Nanobody binding to a DUF503 domain-containing protein

The target is a DUF503 domain-containing protein from Marinimicrobia bacterium, possibly a single domain of it.

Target sequence: MIAALKIEIFISTSQSLKDKRRVVNRIKGRLRSRFNISVAETGGNDKWQRAELTLALASNSKNHLEKEIQNVRIAMDNICLGYAEILSETLDFF

Starting nanobody: QVQLVEYGGGSVQAGGYLRLSCVASGSNEIPFTMGWYRQAPGKERELVASIELYGKTNYADSVKGRFTISRDNAKNTVYLQMNSLKPEDTAVYYCAATLRRFSEFAYWGQGTQVTVSS

The two are predicted to dock like this:
Amino acid sequence: MIAALKIEIFISTSQSLKDKRRVVNRIKGRLRSRFNISVAETGGNDKWQRAELTLALASNSKNHLEKEIQNVRIAMDNICLGYAEILSETLDFF
Amino acid sequence: QVQLVEYGGGSVQAGGYLRLSCVASGSNEIPFTMGWYRQAPGKERELVASIELYGKTNYADSVKGRFTISRDNAKNTVYLQMNSLKPEDTAVYYCAATLRRFSEFAYWGQGTQVTVSS
């Protein structure tokens, strides 16, 4: 089973695509260091203050995926503090 | 798309307790904020409590210390534990949700009656 979690963020500190890339790379690096996930920027490429991140997690248990997603949410909130704000989430299971 | 269904309303004597729940379904979008509003006869609908996806809560002054809002994100469910109920808490309680941070509540349940008798 695979979970796909899409997160839209607003990067209030960004003044350019370069600034956004710096913040997005920090977020991706922090998530990868703590979680066994795949993470990519999947939207907002032309926007310097918005990004959509897609995270993929795999497990044989939906309950385990739900717990990991909650841990990712807690981590994401802490990582974004002072850099970005989470605007919305969508979650799909495959 | 998002459907909200309330459970747990009913009648209770003053000083009693009730627990409301609301299940969100019909979309892969996760409500960023869920909450409870109430409307007593002849009054405007008022916010009772709200909770964000990450756990931040807000309460009306009239219910602080008596009501507790909580959320189970895996079940897309919000709960309202109502303790020390008063006749003034008598109202129809509505579940509400918004999908985006900083947006007004856009999705509403049909409501559940709470009646507190003295």

The site comprises target strand residues E85 through D92, E8 and R50, plus helix residues E66, Q70, R73 and D77. Numbering runs sequentially along each chain. All structures and binding effects are computed, not measured, and may be mistaken. Each step mutates one binder residue in the reference, the best design so far.

Step 1. E29R reverses a charge in CDR1, where the glutamate rests against target T90. The mutation is predicted to improve binding and becomes the reference. The arginine only grazes target E89 and T90, so direct contacts explain little; a positive charge may simply suit this acidic strand better.

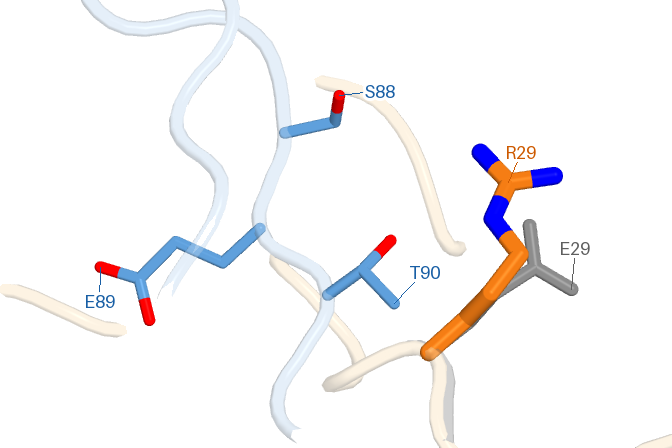
E29R beside target S88, E89 and T90, with the old side chain gray, the new one orange and target residues blue. The close-ups each come from a single predicted structure, whose polar contacts are dashed; the text follows the consensus of the predictions, so the two can differ.

Step 2. R101P alters a CDR3 residue that lies against target L87 and hydrogen-bonds to it, backbone to backbone. The calculation strongly disfavors it and finds no reliable binding arrangement. Losing the arginine side chain may be responsible, perhaps compounded by proline's missing backbone NH.

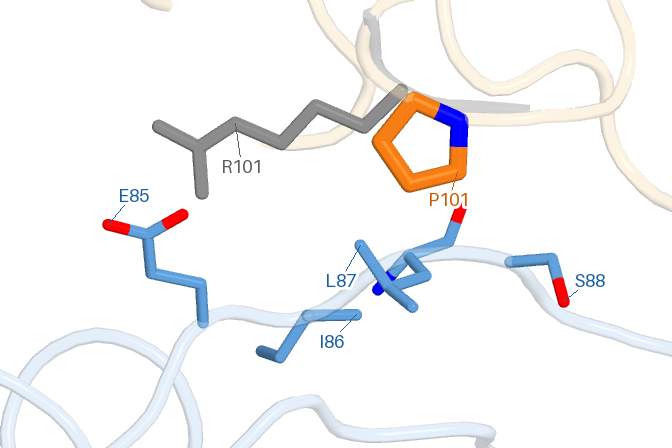
R101P overlaid on the reference pose, near target E85 through S88.

Step 3. R100T replaces a CDR3 arginine that forms a salt bridge with target E8 while sitting near the like-charged R50. This is computed to be unfavorable. Threonine just brushes target L87 and S88, suggesting that the bridge outweighs any repulsion from R50.

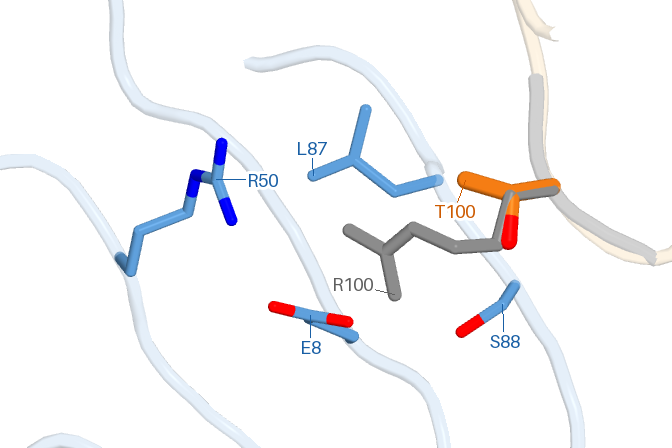
R100T with target E8, R50, L87 and S88.

Step 4. F32K substitutes lysine for the CDR1 ring that covers target I86 and L87. Binding is predicted to diminish sharply, and the complex cannot be modelled with confidence. A charged side chain is probably poor cover for this hydrophobic patch.

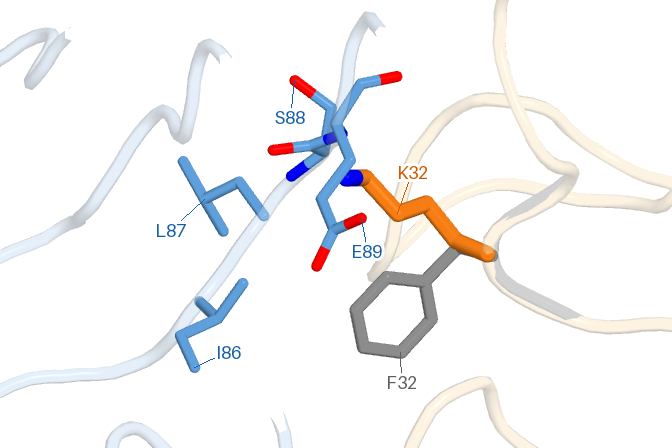
F32K overlaid on the reference pose, near target I86 through E89.

Step 5. Y54F removes the hydroxyl from a CDR2 tyrosine that contacts target R73, D77 and I86 and hydrogen-bonds to E89. The change is predicted to be severely damaging. No dependable pose emerges even with the ring retained, which points to the hydroxyl's bond with E89 as an anchor.

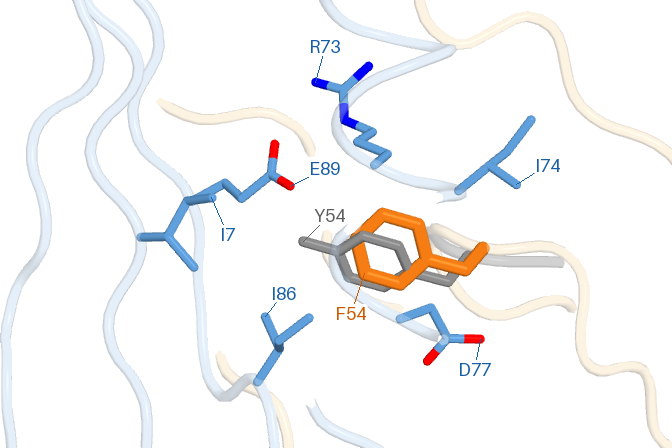
Y54F overlaid on the reference pose, near target R73, D77, I86 and E89.

Step 6. N28H changes a CDR1 asparagine that touches target T90 and D92, hydrogen-bonds to D92 and pairs with the L91 backbone. It is disfavored by the calculation. Histidine keeps the hydrogen bonds but loses T90, while binder I30 loses side-chain contact with target E89, and binder F102 with target E85. The bulkier ring may shift the nanobody's seating.

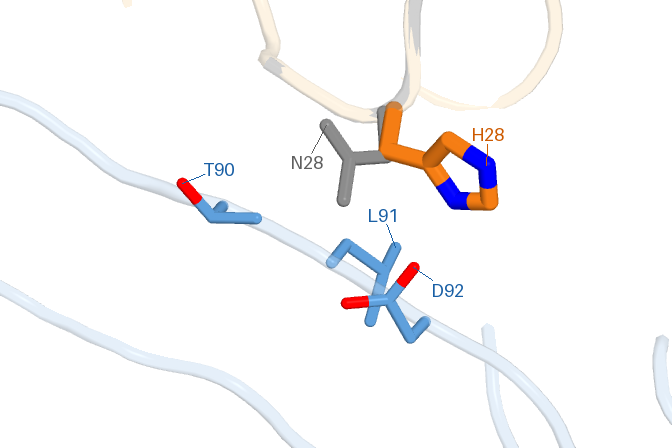
N28H with target T90, L91 and D92.

Step 7. I30L swaps isomers in CDR1, where isoleucine nestles against target E89 and L91 and shares a backbone hydrogen bond with E89. It is predicted to impair binding greatly. Leucine preserves the E89 interactions but misses L91, so side-chain shape appears to matter beyond hydrophobicity.

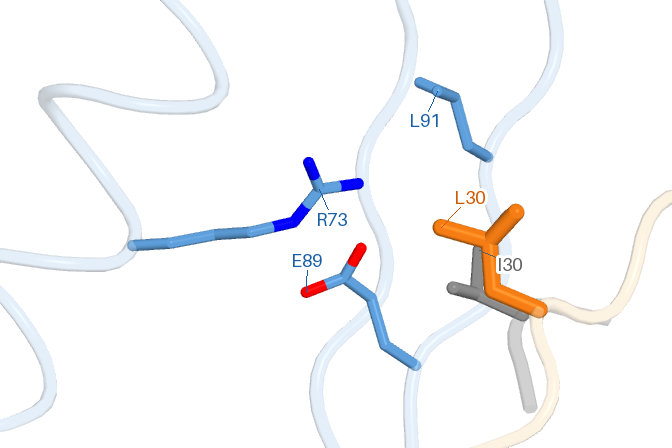
I30L with target R73, E89 and L91.

Step 8. F102M puts a flexible chain in place of the CDR3 ring lying against target E85 and L87. The result is computed to be unfavorable. Methionine holds no lasting contact with the target, perhaps because it lacks the ring's broad, rigid face.

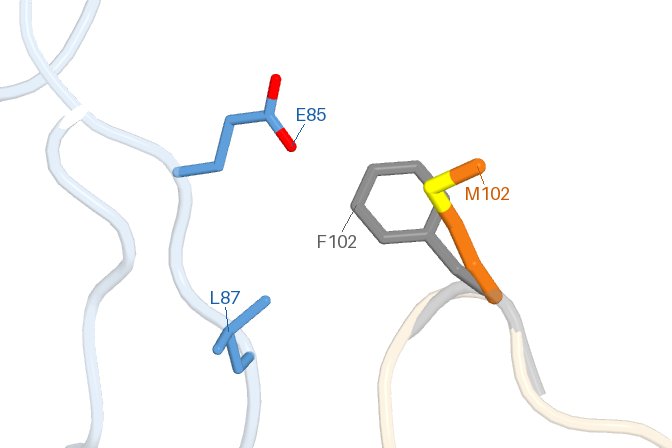
F102M with target E85 and L87.

Step 9. Y54T installs a small hydroxyl-bearing residue where tyrosine spans target R73, D77, I86 and E89. The calculation heavily disfavors this mutation, leaving the binding mode uncertain. Threonine is presumably too short to fill the space or bring its hydroxyl to E89.

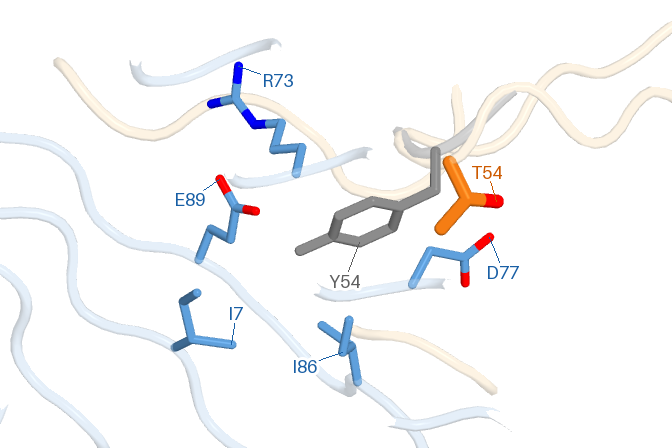
Y54T overlaid on the reference pose, near target R73, D77, I86 and E89.

Step 10. F102V trades the ring contacting target E85 and L87 for a short, branched side chain. A large drop in binding is predicted. Valine makes no persistent target contact, and its shorter reach may explain why it fares worse than methionine.

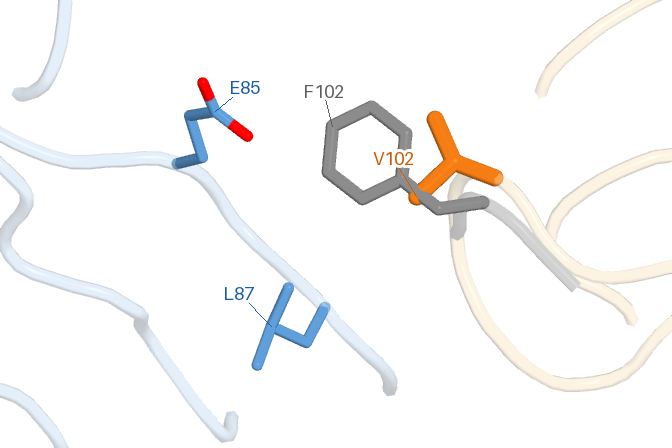
F102V with target E85 and L87.

Step 11. L53F enlarges a CDR2 leucine that sits against target R73 and E89. This is computed to be highly unfavorable, with no trustworthy placement of the nanobody. A rigid ring may not fit beside those long target side chains.

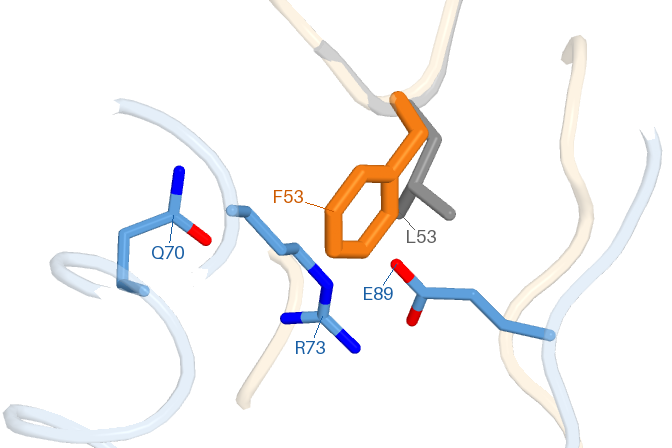
L53F overlaid on the reference pose, near target Q70, R73 and E89.

Step 12. I30A trims the side chain touching target E89 and L91 to a methyl group. It is predicted to be very damaging. Only the backbone bond to E89 survives; as with leucine, the missing L91 contact is a likely cause.

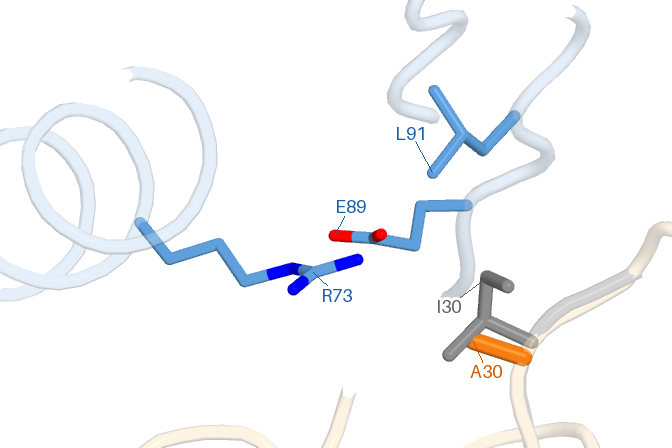
I30A with target R73, E89 and L91.

Step 13. F102L offers target E85 and L87 a leucine instead of the phenyl ring they contact. The mutation is predicted to diminish binding. Leucine does not stay engaged with the target, again suggesting that hydrophobicity cannot substitute for an aromatic face.

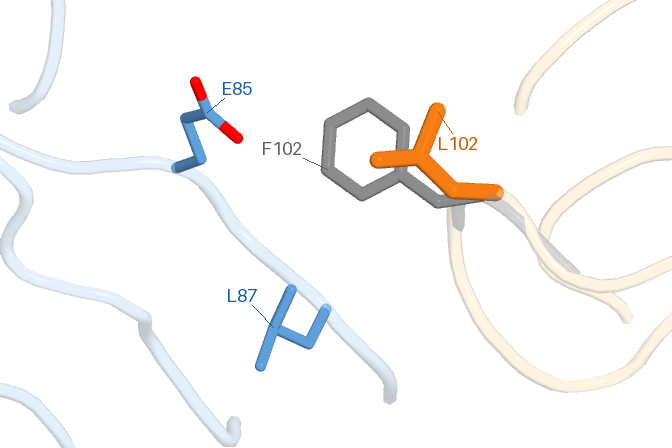
F102L with target E85 and L87.

Step 14. R101Y brings an aromatic ring to the position that touches target L87 and bonds to its backbone. Binding is predicted to be badly impaired, and no convincing complex results. Tyrosine has a backbone NH, so arginine's charge or slender shape probably matters in its own right.

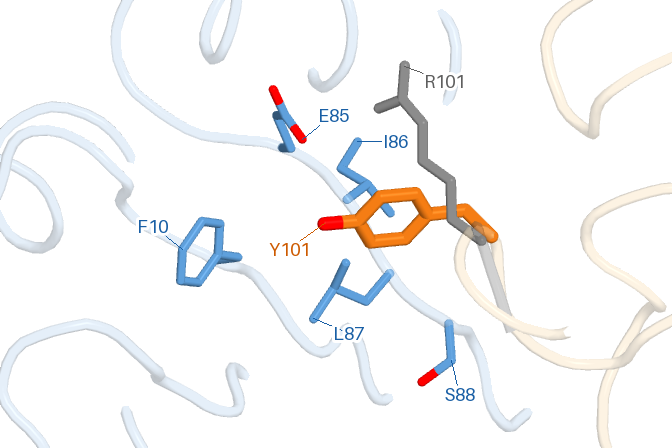
R101Y overlaid on the reference pose, near target F10 and E85 through S88.

Step 15. R100D reverses the charge of the arginine that pairs with target E8 near R50. The calculation disfavors the reversal. Aspartate sits close to the like-charged E8 and gains no bridge to R50; as with threonine, losing the E8 pairing plausibly accounts for the cost.

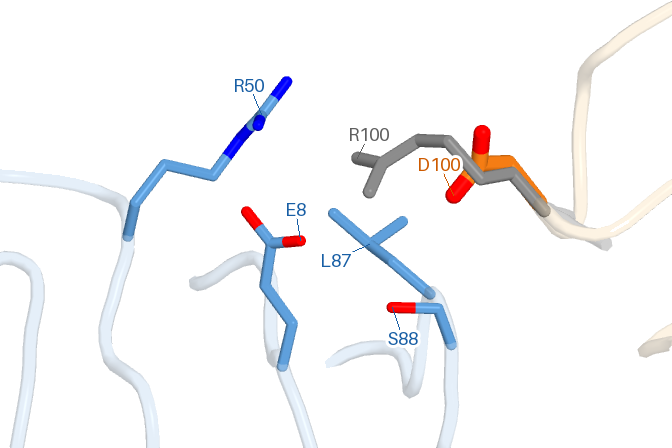
R100D with target E8, R50, L87 and S88.

Step 16. N28V makes a nonpolar residue of the asparagine that meets target T90 and hydrogen-bonds to L91 and D92. This is computed to be strongly unfavorable, and the pose becomes unreliable. Valine's side chain cannot hydrogen-bond to D92, which may be why it does worse than histidine.

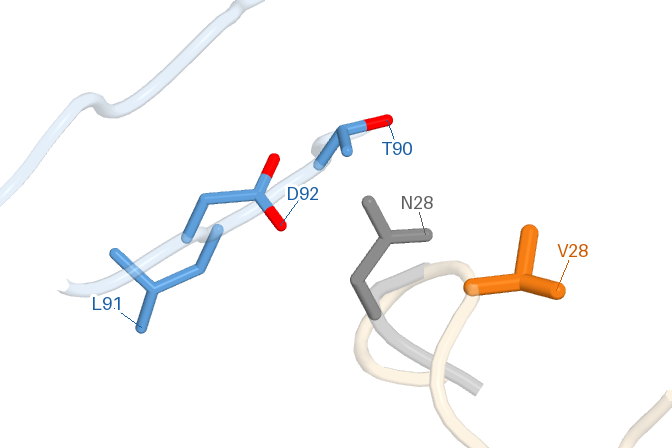
N28V overlaid on the reference pose, near target T90, L91 and D92.

Step 17. Y54K places lysine where tyrosine contacts target R73, D77 and I86 and bonds to E89. The prediction is a steep impairment of binding, without a credible docked structure. Despite the nearby acids, a positive charge seems unable to replace the combination of ring and hydroxyl.

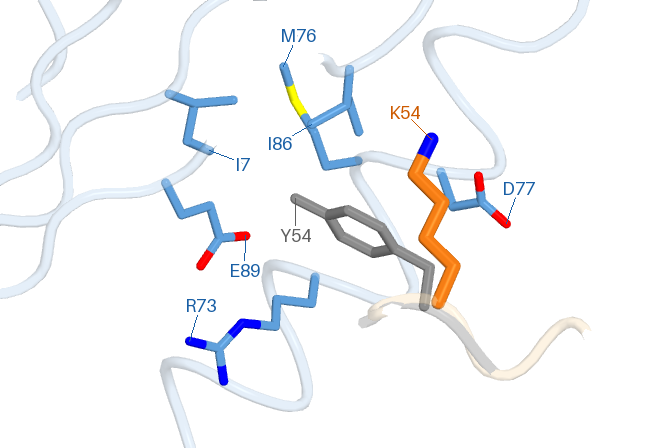
Y54K overlaid on the reference pose, near target R73, D77, I86 and E89.

Step 18. R101G removes the side chain from the residue that rests on target L87 and pairs with its backbone. It is markedly disfavored by the calculation, which yields no well-defined complex. Glycine may also loosen the loop, but the loss shared with proline and tyrosine is the arginine side chain.

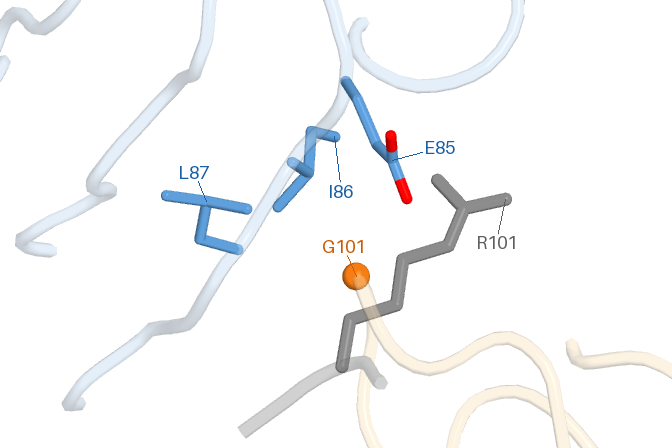
R101G with target E85, I86 and L87.

Step 19. F102Y adds a hydroxyl to the ring lying against target E85 and L87. The mutation is predicted to boost binding and becomes the reference. Tyrosine retains those contacts and hydrogen-bonds to E85, while binder R101 gains a hydrogen bond to the target I86 backbone. The ring probably preserves the fit as the hydroxyl engages the acid.

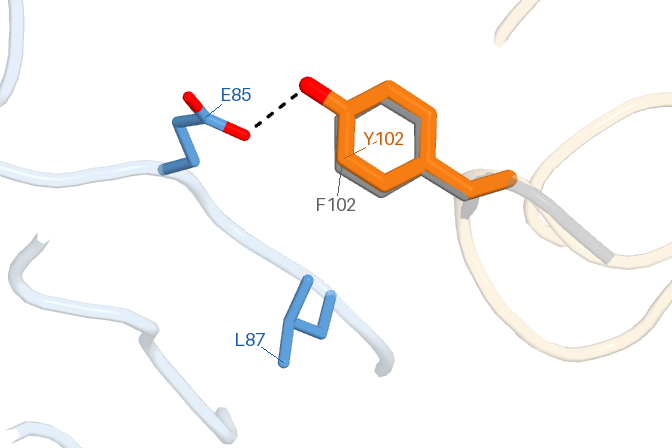
F102Y with target E85 and L87.

The best design carries E29R and F102Y. It is computed to be far more favorable than the start, although its modelled interface is only moderately confident.

Final sequence: QVQLVEYGGGSVQAGGYLRLSCVASGSNRIPFTMGWYRQAPGKERELVASIELYGKTNYADSVKGRFTISRDNAKNTVYLQMNSLKPEDTAVYYCAATLRRYSEFAYWGQGTQVTVSS

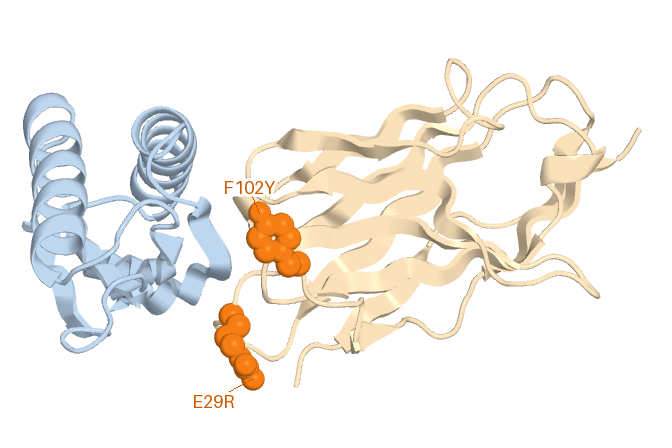
The final complex, with the target pale blue, the binder pale orange and side chains that differ from the start as orange spheres.

The predictions favor a binder that follows the target's E85 to D92 strand, with backbone hydrogen bonds from binder positions 28, 30 and 101 to target L91, E89 and L87. In CDR1 they favor compact, polar N28 beside target D92, isoleucine at 30 to reach L91, hydrophobic F32 over I86 and L87, and arginine over glutamate at 29. In CDR2 they prefer leucine to phenylalanine at 53, and Y54 with both ring and hydroxyl between the helix and target E89. In CDR3 they favor R100 to bridge to target E8, R101 against L87, and tyrosine at 102 to bond with E85. Binder framework residues N73 and A74 meet target Q70 and E66, but their importance is untested.

The changes to avoid, by these calculations, are losing either CDR3 arginine, putting a charge at 32, using a non-aromatic residue at 102, and reshaping 28, 30, 53 or 54, where even I30L and Y54F carry large predicted costs.